# Side-chain swaps in a minibinder against CysO

The target is the bacterial sulfur carrier protein CysO.

Target sequence: MTSATLRLPTPLRAFCGGQDEVTLEGATVGELLRALEREHPDLRGRILDENGEVRRFVNVFVDGANARGNGGLDADVRDGSQLTIVPAVAGGSGRSR

Starting binder sequence: PSEMNRKEFRKLKKFARSIMKEFKDDLDPAARQFLKDVLKELDEDENDEDLSDEEAIKKIKNIRLDLIEFLEMFLIAINQ

Here is the predicted structure of the unmutated complex.
Amino acid sequence: MTSATLRLPTPLRAFCGGQDEVTLEGATVGELLRALEREHPDLRGRILDENGEVRRFVNVFVDGANARGNGGLDADVRDGSQLTIVPAVAGGSGRSR
Amino acid sequence: PSEMNRKEFRKLKKFARSIMKEFKDDLDPAARQFLKDVLKELDEDENDEDLSDEEAIKKIKNIRLDLIEFLEMFLIAINQ
Repeated sequence: MTSATLRLPTPLRAFCGGQDEVTLEGATVGELLRALEREHPDLRGRILDENGEVRRFVNVFVDGANARGNGGLDADVRDGSQLTIVPAVAGGSGRSR
Repeated sequence: PSEMNRKEFRKLKKFARSIMKEFKDDLDPAARQFLKDVLKELDEDENDEDLSDEEAIKKIKNIRLDLIEFLEMFLIAINQ
């Protein structure tokens, strides 16, 4: 049984009770994201599109490696892996308001 | 695609372009690339003579939701 920690970006935390991390069971990125939606229905549709694919502006990193180049939703997850969900929404210019 | 669906593709292009114009300095390179990719797809779909109306309707819905979800997350992020 594989357990992993999913780190949520600030814009999504409101949809999971303000949590910045959620621990879930699953052996692949896809299994973990689907488990996330089951545990937190308010996240439904925000990470995965209506076809069950990761939205194009969202990247999921597994232990620092972007899943998109490493099997996507089928990417393997090891026990104790850390996943980071990163929407491409705000710039790297460093300006904060 | 039908004349109605071609009009919808053009509306989505206008929406994506307005996001790029309105938030030019706040969009990181990945966000700008996402919007550029969406614009390219919309232009290709508008002009794709082999695209059925059923396929066009599905693409319009999917792309609209991508843009809406992107904008919602973007607005939350810049207002932090």

All structures and binding effects here are computed, and only experiments could confirm them.

## Ile63→Tyr

Ile63, on the binder's third helix, only grazes target Arg56. With tyrosine here the variant ranks worse, so the starting sequence remains the working design. No reliable bound arrangement emerges, and crowding by the larger ring is only a guess.

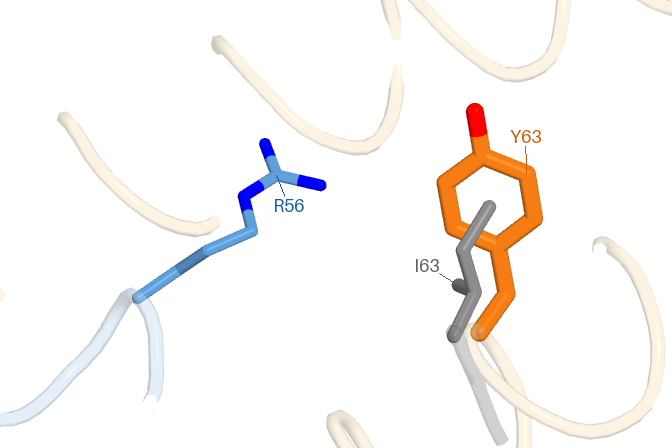
Ile63→Tyr beside target Arg56, with the old side chain gray, the new one orange and target residues blue. Each close-up shows one of several predicted models, with close polar atoms joined by dashes; a bond that most other predictions lack is treated as absent in the text.

## Leu27→Tyr

Leu27 sits in a binder loop, brushing target Val89. Tyrosine is predicted to diminish binding and is dropped. The complex becomes uncertain, perhaps because the loop cannot house a rigid ring without changing shape.

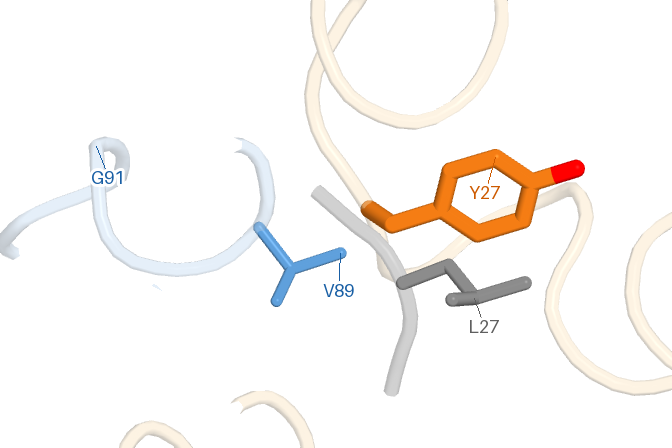
Leu27→Tyr with target Val89 and Gly91.

## Val38→Ser

On the binder's second helix, Val38 makes faint contact with target Arg56. The serine variant ranks worse and has no dependable placement on CysO. A small polar residue may deprive this helix of hydrophobic support.

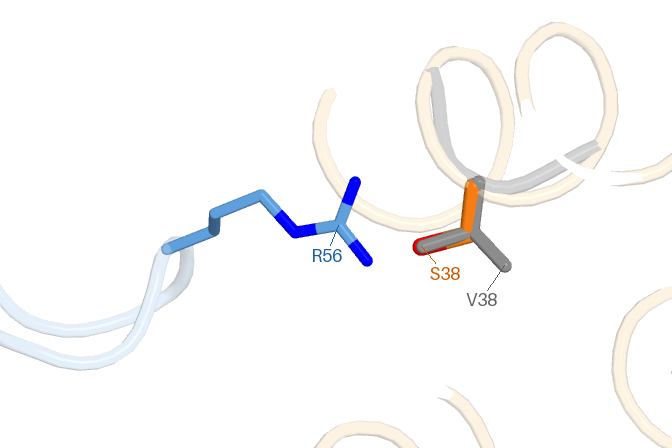
Val38→Ser near target Arg56, overlaid on the working design's pose.

## Asp28→Ser

Binder loop residue Asp28 rests against target Ala90 and Gly91. Predicted affinity is higher with serine, which joins the working design.

Ser28 keeps the Ala90 contact and forms a backbone-to-backbone hydrogen bond with target Val89, while binder Ile76 gains contact with target Phe15. Since the new bond uses main-chain atoms, the side chain probably helps indirectly: a small, neutral residue may let the two loops settle together.

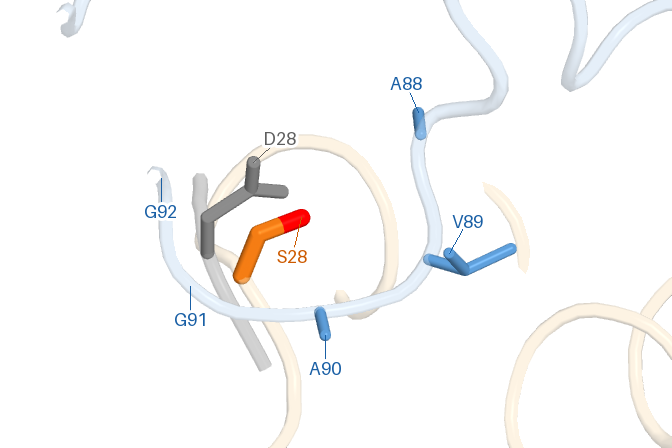
Asp28→Ser alongside the target segment from Ala88 to Gly92.

## Phe34→Ile

Phe34, on the binder's second helix, lies against target Arg56 and Phe57. Isoleucine ranks far worse, so phenylalanine stays. The variant yields no trustworthy complex. A flat ring suits both arginine and aromatic neighbours, and a branched side chain probably cannot supply the same surface.

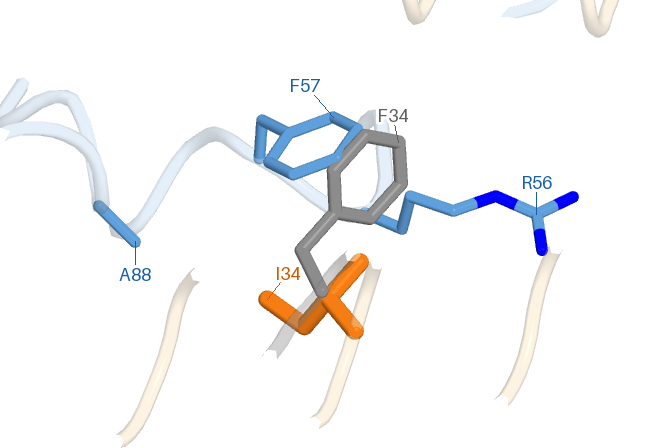
Phe34→Ile with target Arg56, Phe57 and Ala88.

## Ala77→Arg

From the binder's third helix, Ala77 lightly touches target Pro11, Val89 and Ala90. Arginine is predicted to diminish binding sharply. The binder's position becomes unclear, plausibly because a long, charged side chain fits poorly among these nonpolar residues.

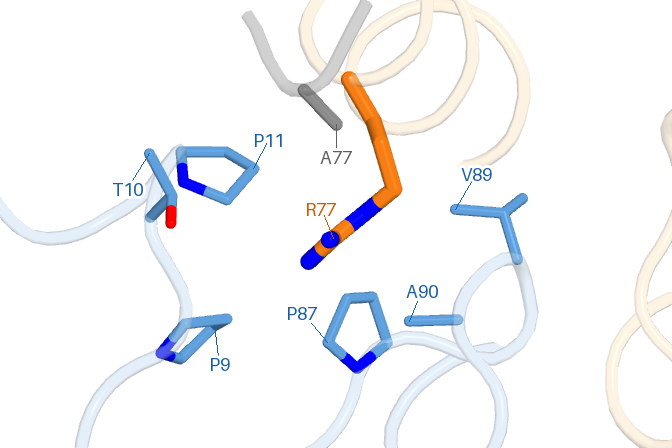
Ala77→Arg among target residues including Pro11, Val89 and Ala90.

## Ile78→Phe

Ile78, near the end of the binder's third helix, just reaches target Ala90. Phenylalanine gives lower predicted affinity. Its ring finds no consistent partner on CysO, so the extra bulk apparently adds nothing useful.

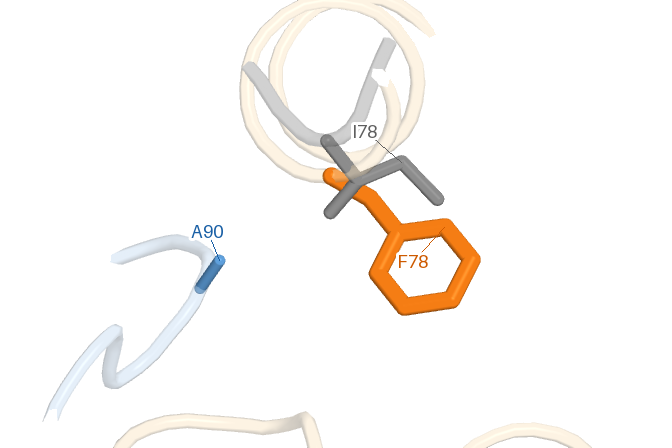
Ile78→Phe near target Ala90.

## Ala30→Tyr

Early in the binder's second helix, Ala30 skims target Ala88. The tyrosine variant ranks worse. Tyr30 does settle against Ala88, so the contacts leave this result unexplained. Touching more of the target does not guarantee a better design.

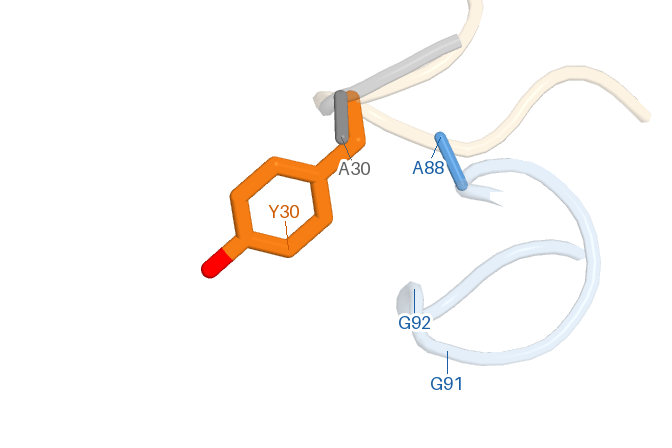
Ala30→Tyr with target Ala88, Gly91 and Gly92.

## Ala77→Phe

This swap places a ring at binder Ala77, on the fringe of target Pro11, Val89 and Ala90. Predicted affinity is lower, and alanine stays.

Phe77 meets Val89 and Ala90. Binder Ser28 gains a hydrogen bond to the backbone of target Ala88, and binder Ala30 and Lys61 reach target Ala88 and Glu50, respectively. However, binder Ser28 and Phe74 lose target Ala90, and binder Ala31 loses target Val89. Together with the arginine result, this suggests that bulk here disrupts the existing fit.

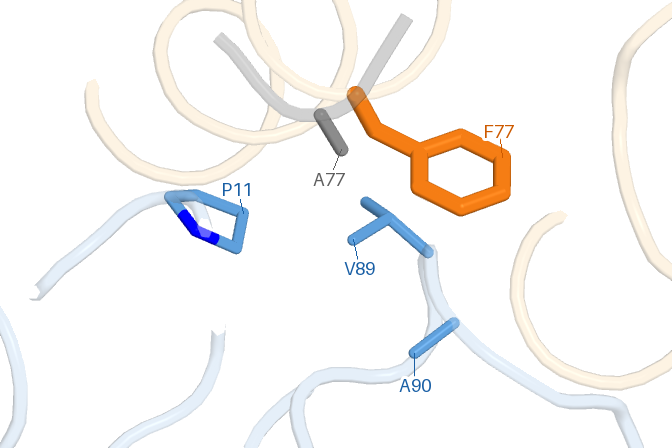
Ala77→Phe with target Pro11, Val89 and Ala90.

## Glu72→Asp

Glu72, on the binder's third helix, forms a salt bridge with target Arg46. Aspartate ranks about the same and is not adopted. The bridge survives, and binder Leu65 picks up target Glu50. Charge seems to matter more here than exact reach.

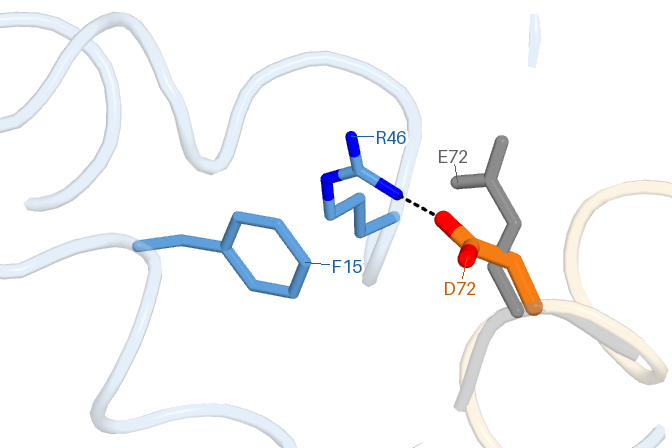
Glu72→Asp with target Phe15 and Arg46.

## Leu65→Glu

In the working design, Leu65 of the third helix has only marginal contact with target Glu50 and Arg55. Glutamate leaves predicted affinity essentially unchanged, and leucine is retained. The new acid sits near the like-charged Glu50, but solvent or nearby Arg55 may soften the repulsion.

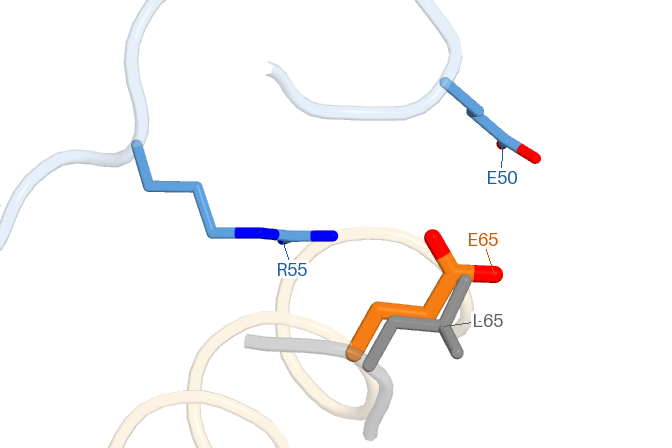
Leu65→Glu with target Glu50 and Arg55.

## Phe74→Leu

Phe74, on the binder's third helix, presses against target Val89 and Ala90. Leucine is predicted to boost binding and is carried forward with Ser28.

Leu74 keeps both partners, and binder Leu65 gains contact with target Glu50. The smaller hydrophobic side chain may cover the same patch while letting the helix sit more comfortably.

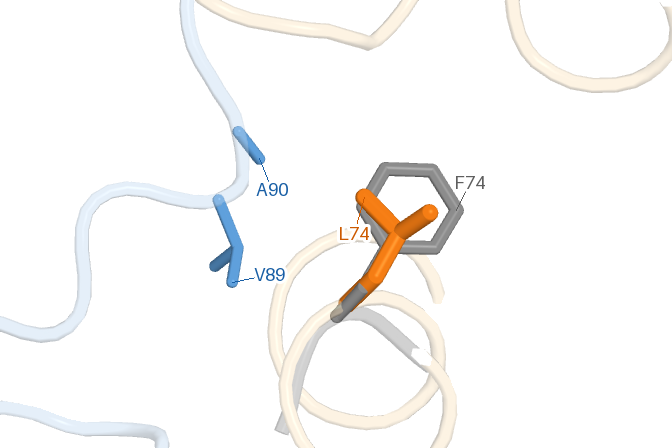
Phe74→Leu with target Val89 and Ala90.

## Leu74→Ala

Binder Leu74, lying against target Val89 and Ala90, now becomes alanine. This variant ranks far worse, so leucine remains.

Ala74 scarcely reaches Val89, and binder Leu65 loses target Glu50. Binder Met73 and Ile78 gain contact with target Pro11 and Ala90, respectively, but that does not compensate. Position 74 appears to have a preferred size, with leucine fitting better than either a ring or a methyl group.

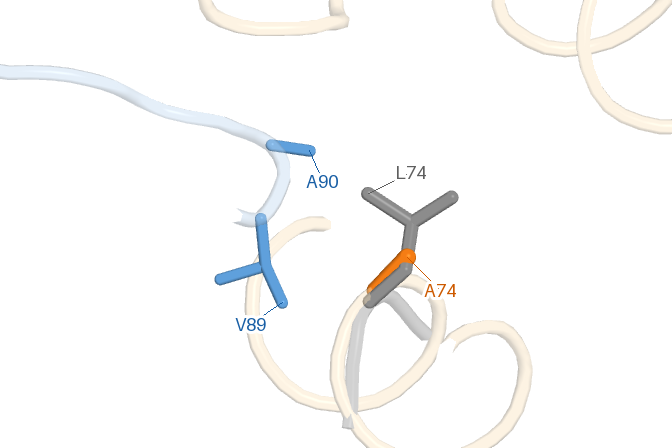
Leu74→Ala with target Val89 and Ala90.

## Ile76→Asn

Ile76, on the binder's third helix, contacts target Pro11 and Phe15. Asparagine lowers predicted affinity. It still touches Pro11 and hydrogen-bonds to that residue's backbone, but loses Phe15. The bond probably cannot repay the lost hydrophobic contact and the cost of stripping water from an amide.

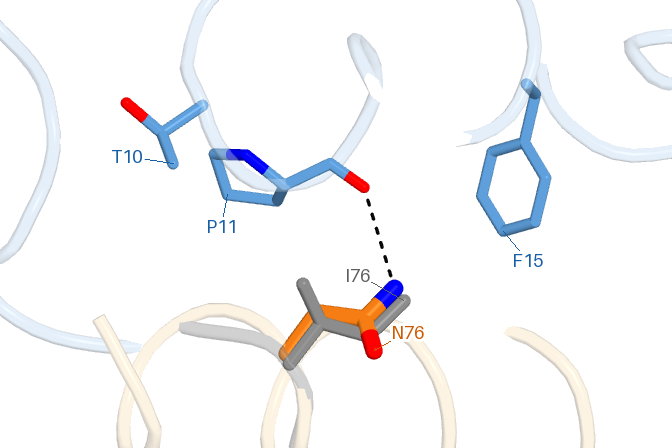
Ile76→Asn with target Thr10, Pro11 and Phe15.

## Asn62→Arg

Asn62, on the binder's third helix, brushes target Glu50 and Asn51. Predicted affinity is much lower with arginine, and no convincing complex emerges. Although Glu50 offers an opposite charge, the long side chain may lack room or be repelled by nearby target arginines.

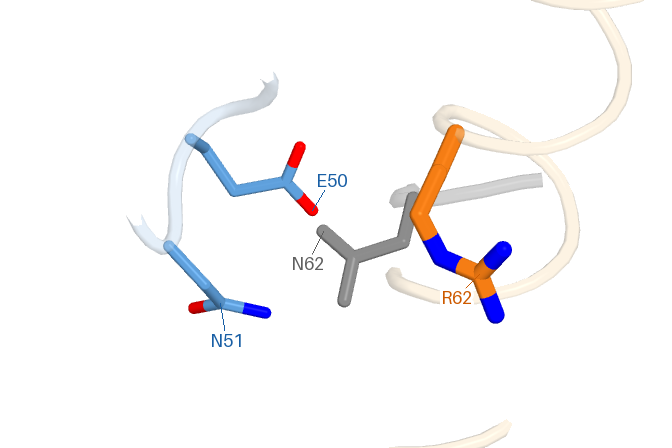
Asn62→Arg with target Glu50 and Asn51.

## Val38→Lys

Binder Val38, at the edge of target Arg56, is swapped for lysine. The variant ranks far worse and cannot be placed reliably. Both serine and lysine may remove hydrophobic support, while lysine could also repel Arg56.

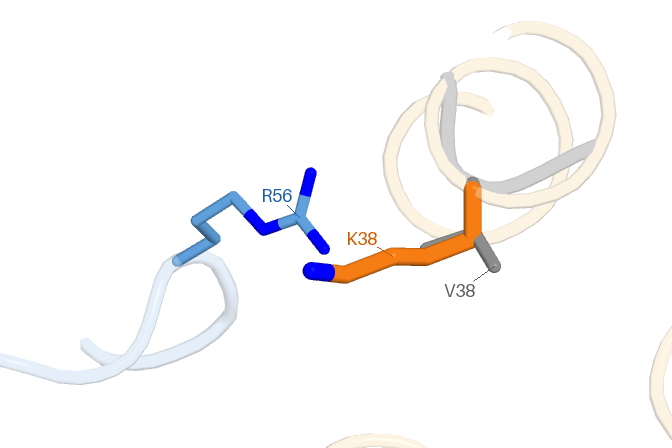
Val38→Lys near target Arg56, overlaid on the working design's pose.

## Glu41→Asp

Glu41, on the binder's second helix, makes a salt bridge with target Arg56. The ranking hardly moves with aspartate, and the working design keeps glutamate. Asp41 forms the same bridge, suggesting that either acid can span the gap.

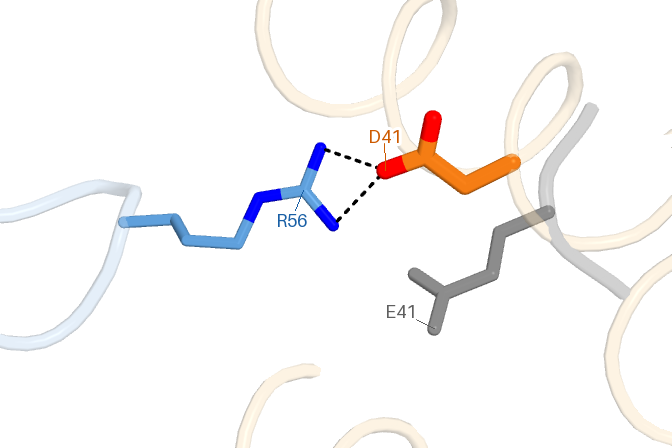
Glu41→Asp with target Arg56.

## Glu69→Tyr

Glu69, on the binder's third helix, touches target Arg46, Arg55 and Phe57 and forms a salt bridge with Arg46. Tyrosine ranks better and enters the working design.

Tyr69 gives up the bridge and lies against target Gly45 and Arg46. Binder Glu72 gains contact with target Phe15, and binder Met73 with target Pro11. Because Glu72 already pairs with Arg46, a broad ring may be more useful here than another acid.

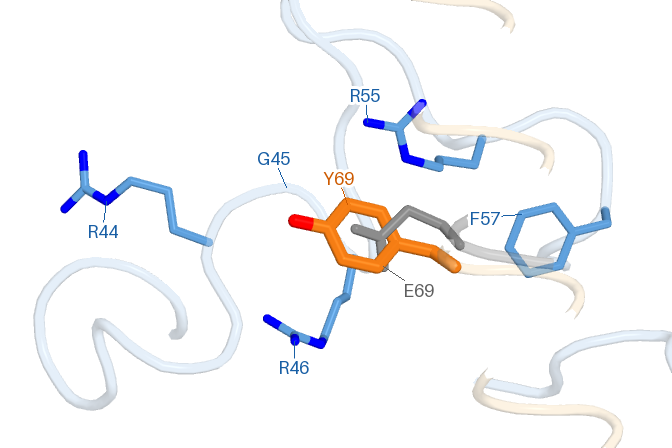
Glu69→Tyr with target Arg44, Gly45, Arg46, Arg55 and Phe57.

## Glu41→Ile

Binder Glu41, the salt-bridge partner of target Arg56, is replaced with isoleucine. This swap is predicted to diminish binding greatly and is discarded. The bound arrangement is uncertain, but since aspartate is tolerated, loss of the negative charge is the likely cause.

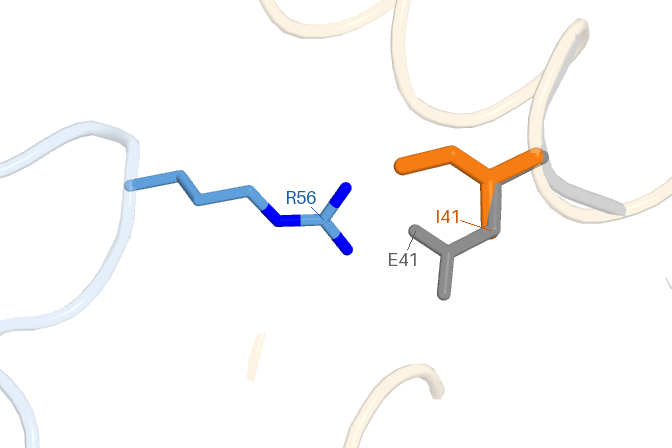
Glu41→Ile near target Arg56, overlaid on the working design's pose.

## The design with Asp28→Ser, Phe74→Leu and Glu69→Tyr

The best design overall combines these three swaps. It ranks far better than the start, and its interface is predicted with confidence.

Final binder sequence: PSEMNRKEFRKLKKFARSIMKEFKDDLSPAARQFLKDVLKELDEDENDEDLSDEEAIKKIKNIRLDLIYFLEMLLIAINQ

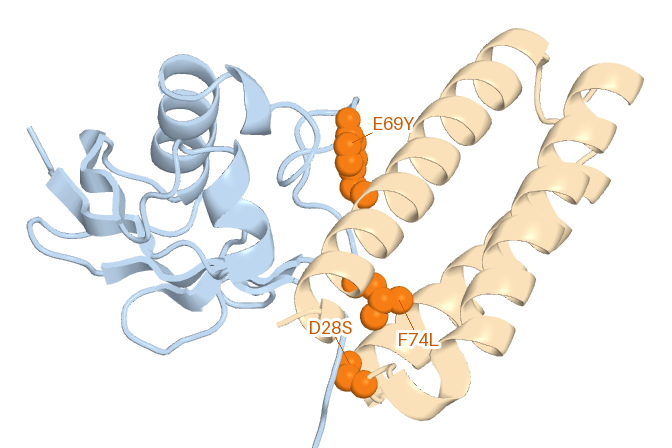
The final complex, with CysO pale blue, the binder pale orange and the side chains from Asp28→Ser, Glu69→Tyr and Phe74→Leu as orange spheres.

## What CysO wants from a binder

The predictions favor a closely fitted hydrophobic centre. Binder Phe34, Phe70 and Met73 gather around target Phe57, with Met73 also reaching target Pro11, Leu12 and Pro87. Of these binder residues only Phe34 is varied, and its ring is strongly preferred to isoleucine. Target Val89 and Ala90 are best served by a medium-sized leucine at binder position 74 and a small serine at 28, whose backbone pairs with the target's. Nonpolar isoleucine at binder position 76 suits target Pro11.

Around this centre, the models favor acids facing the target's arginines: binder Glu41 with Arg56, Glu72 with Arg46, and the unvaried Asp66 with Arg55 and Arg56. Either acid serves at binder positions 41 and 72, whereas 69 does better with tyrosine against target Gly45 and Arg46.

On the binder, the predictions argue against large side chains at 77, alanine at 74, polar replacements at 38 and 76, arginine at 62 and removal of the charge at 41. The aromatic swaps at 27, 30, 63 and 78 also rank worse, so a light contact with CysO should not be read as spare room to fill.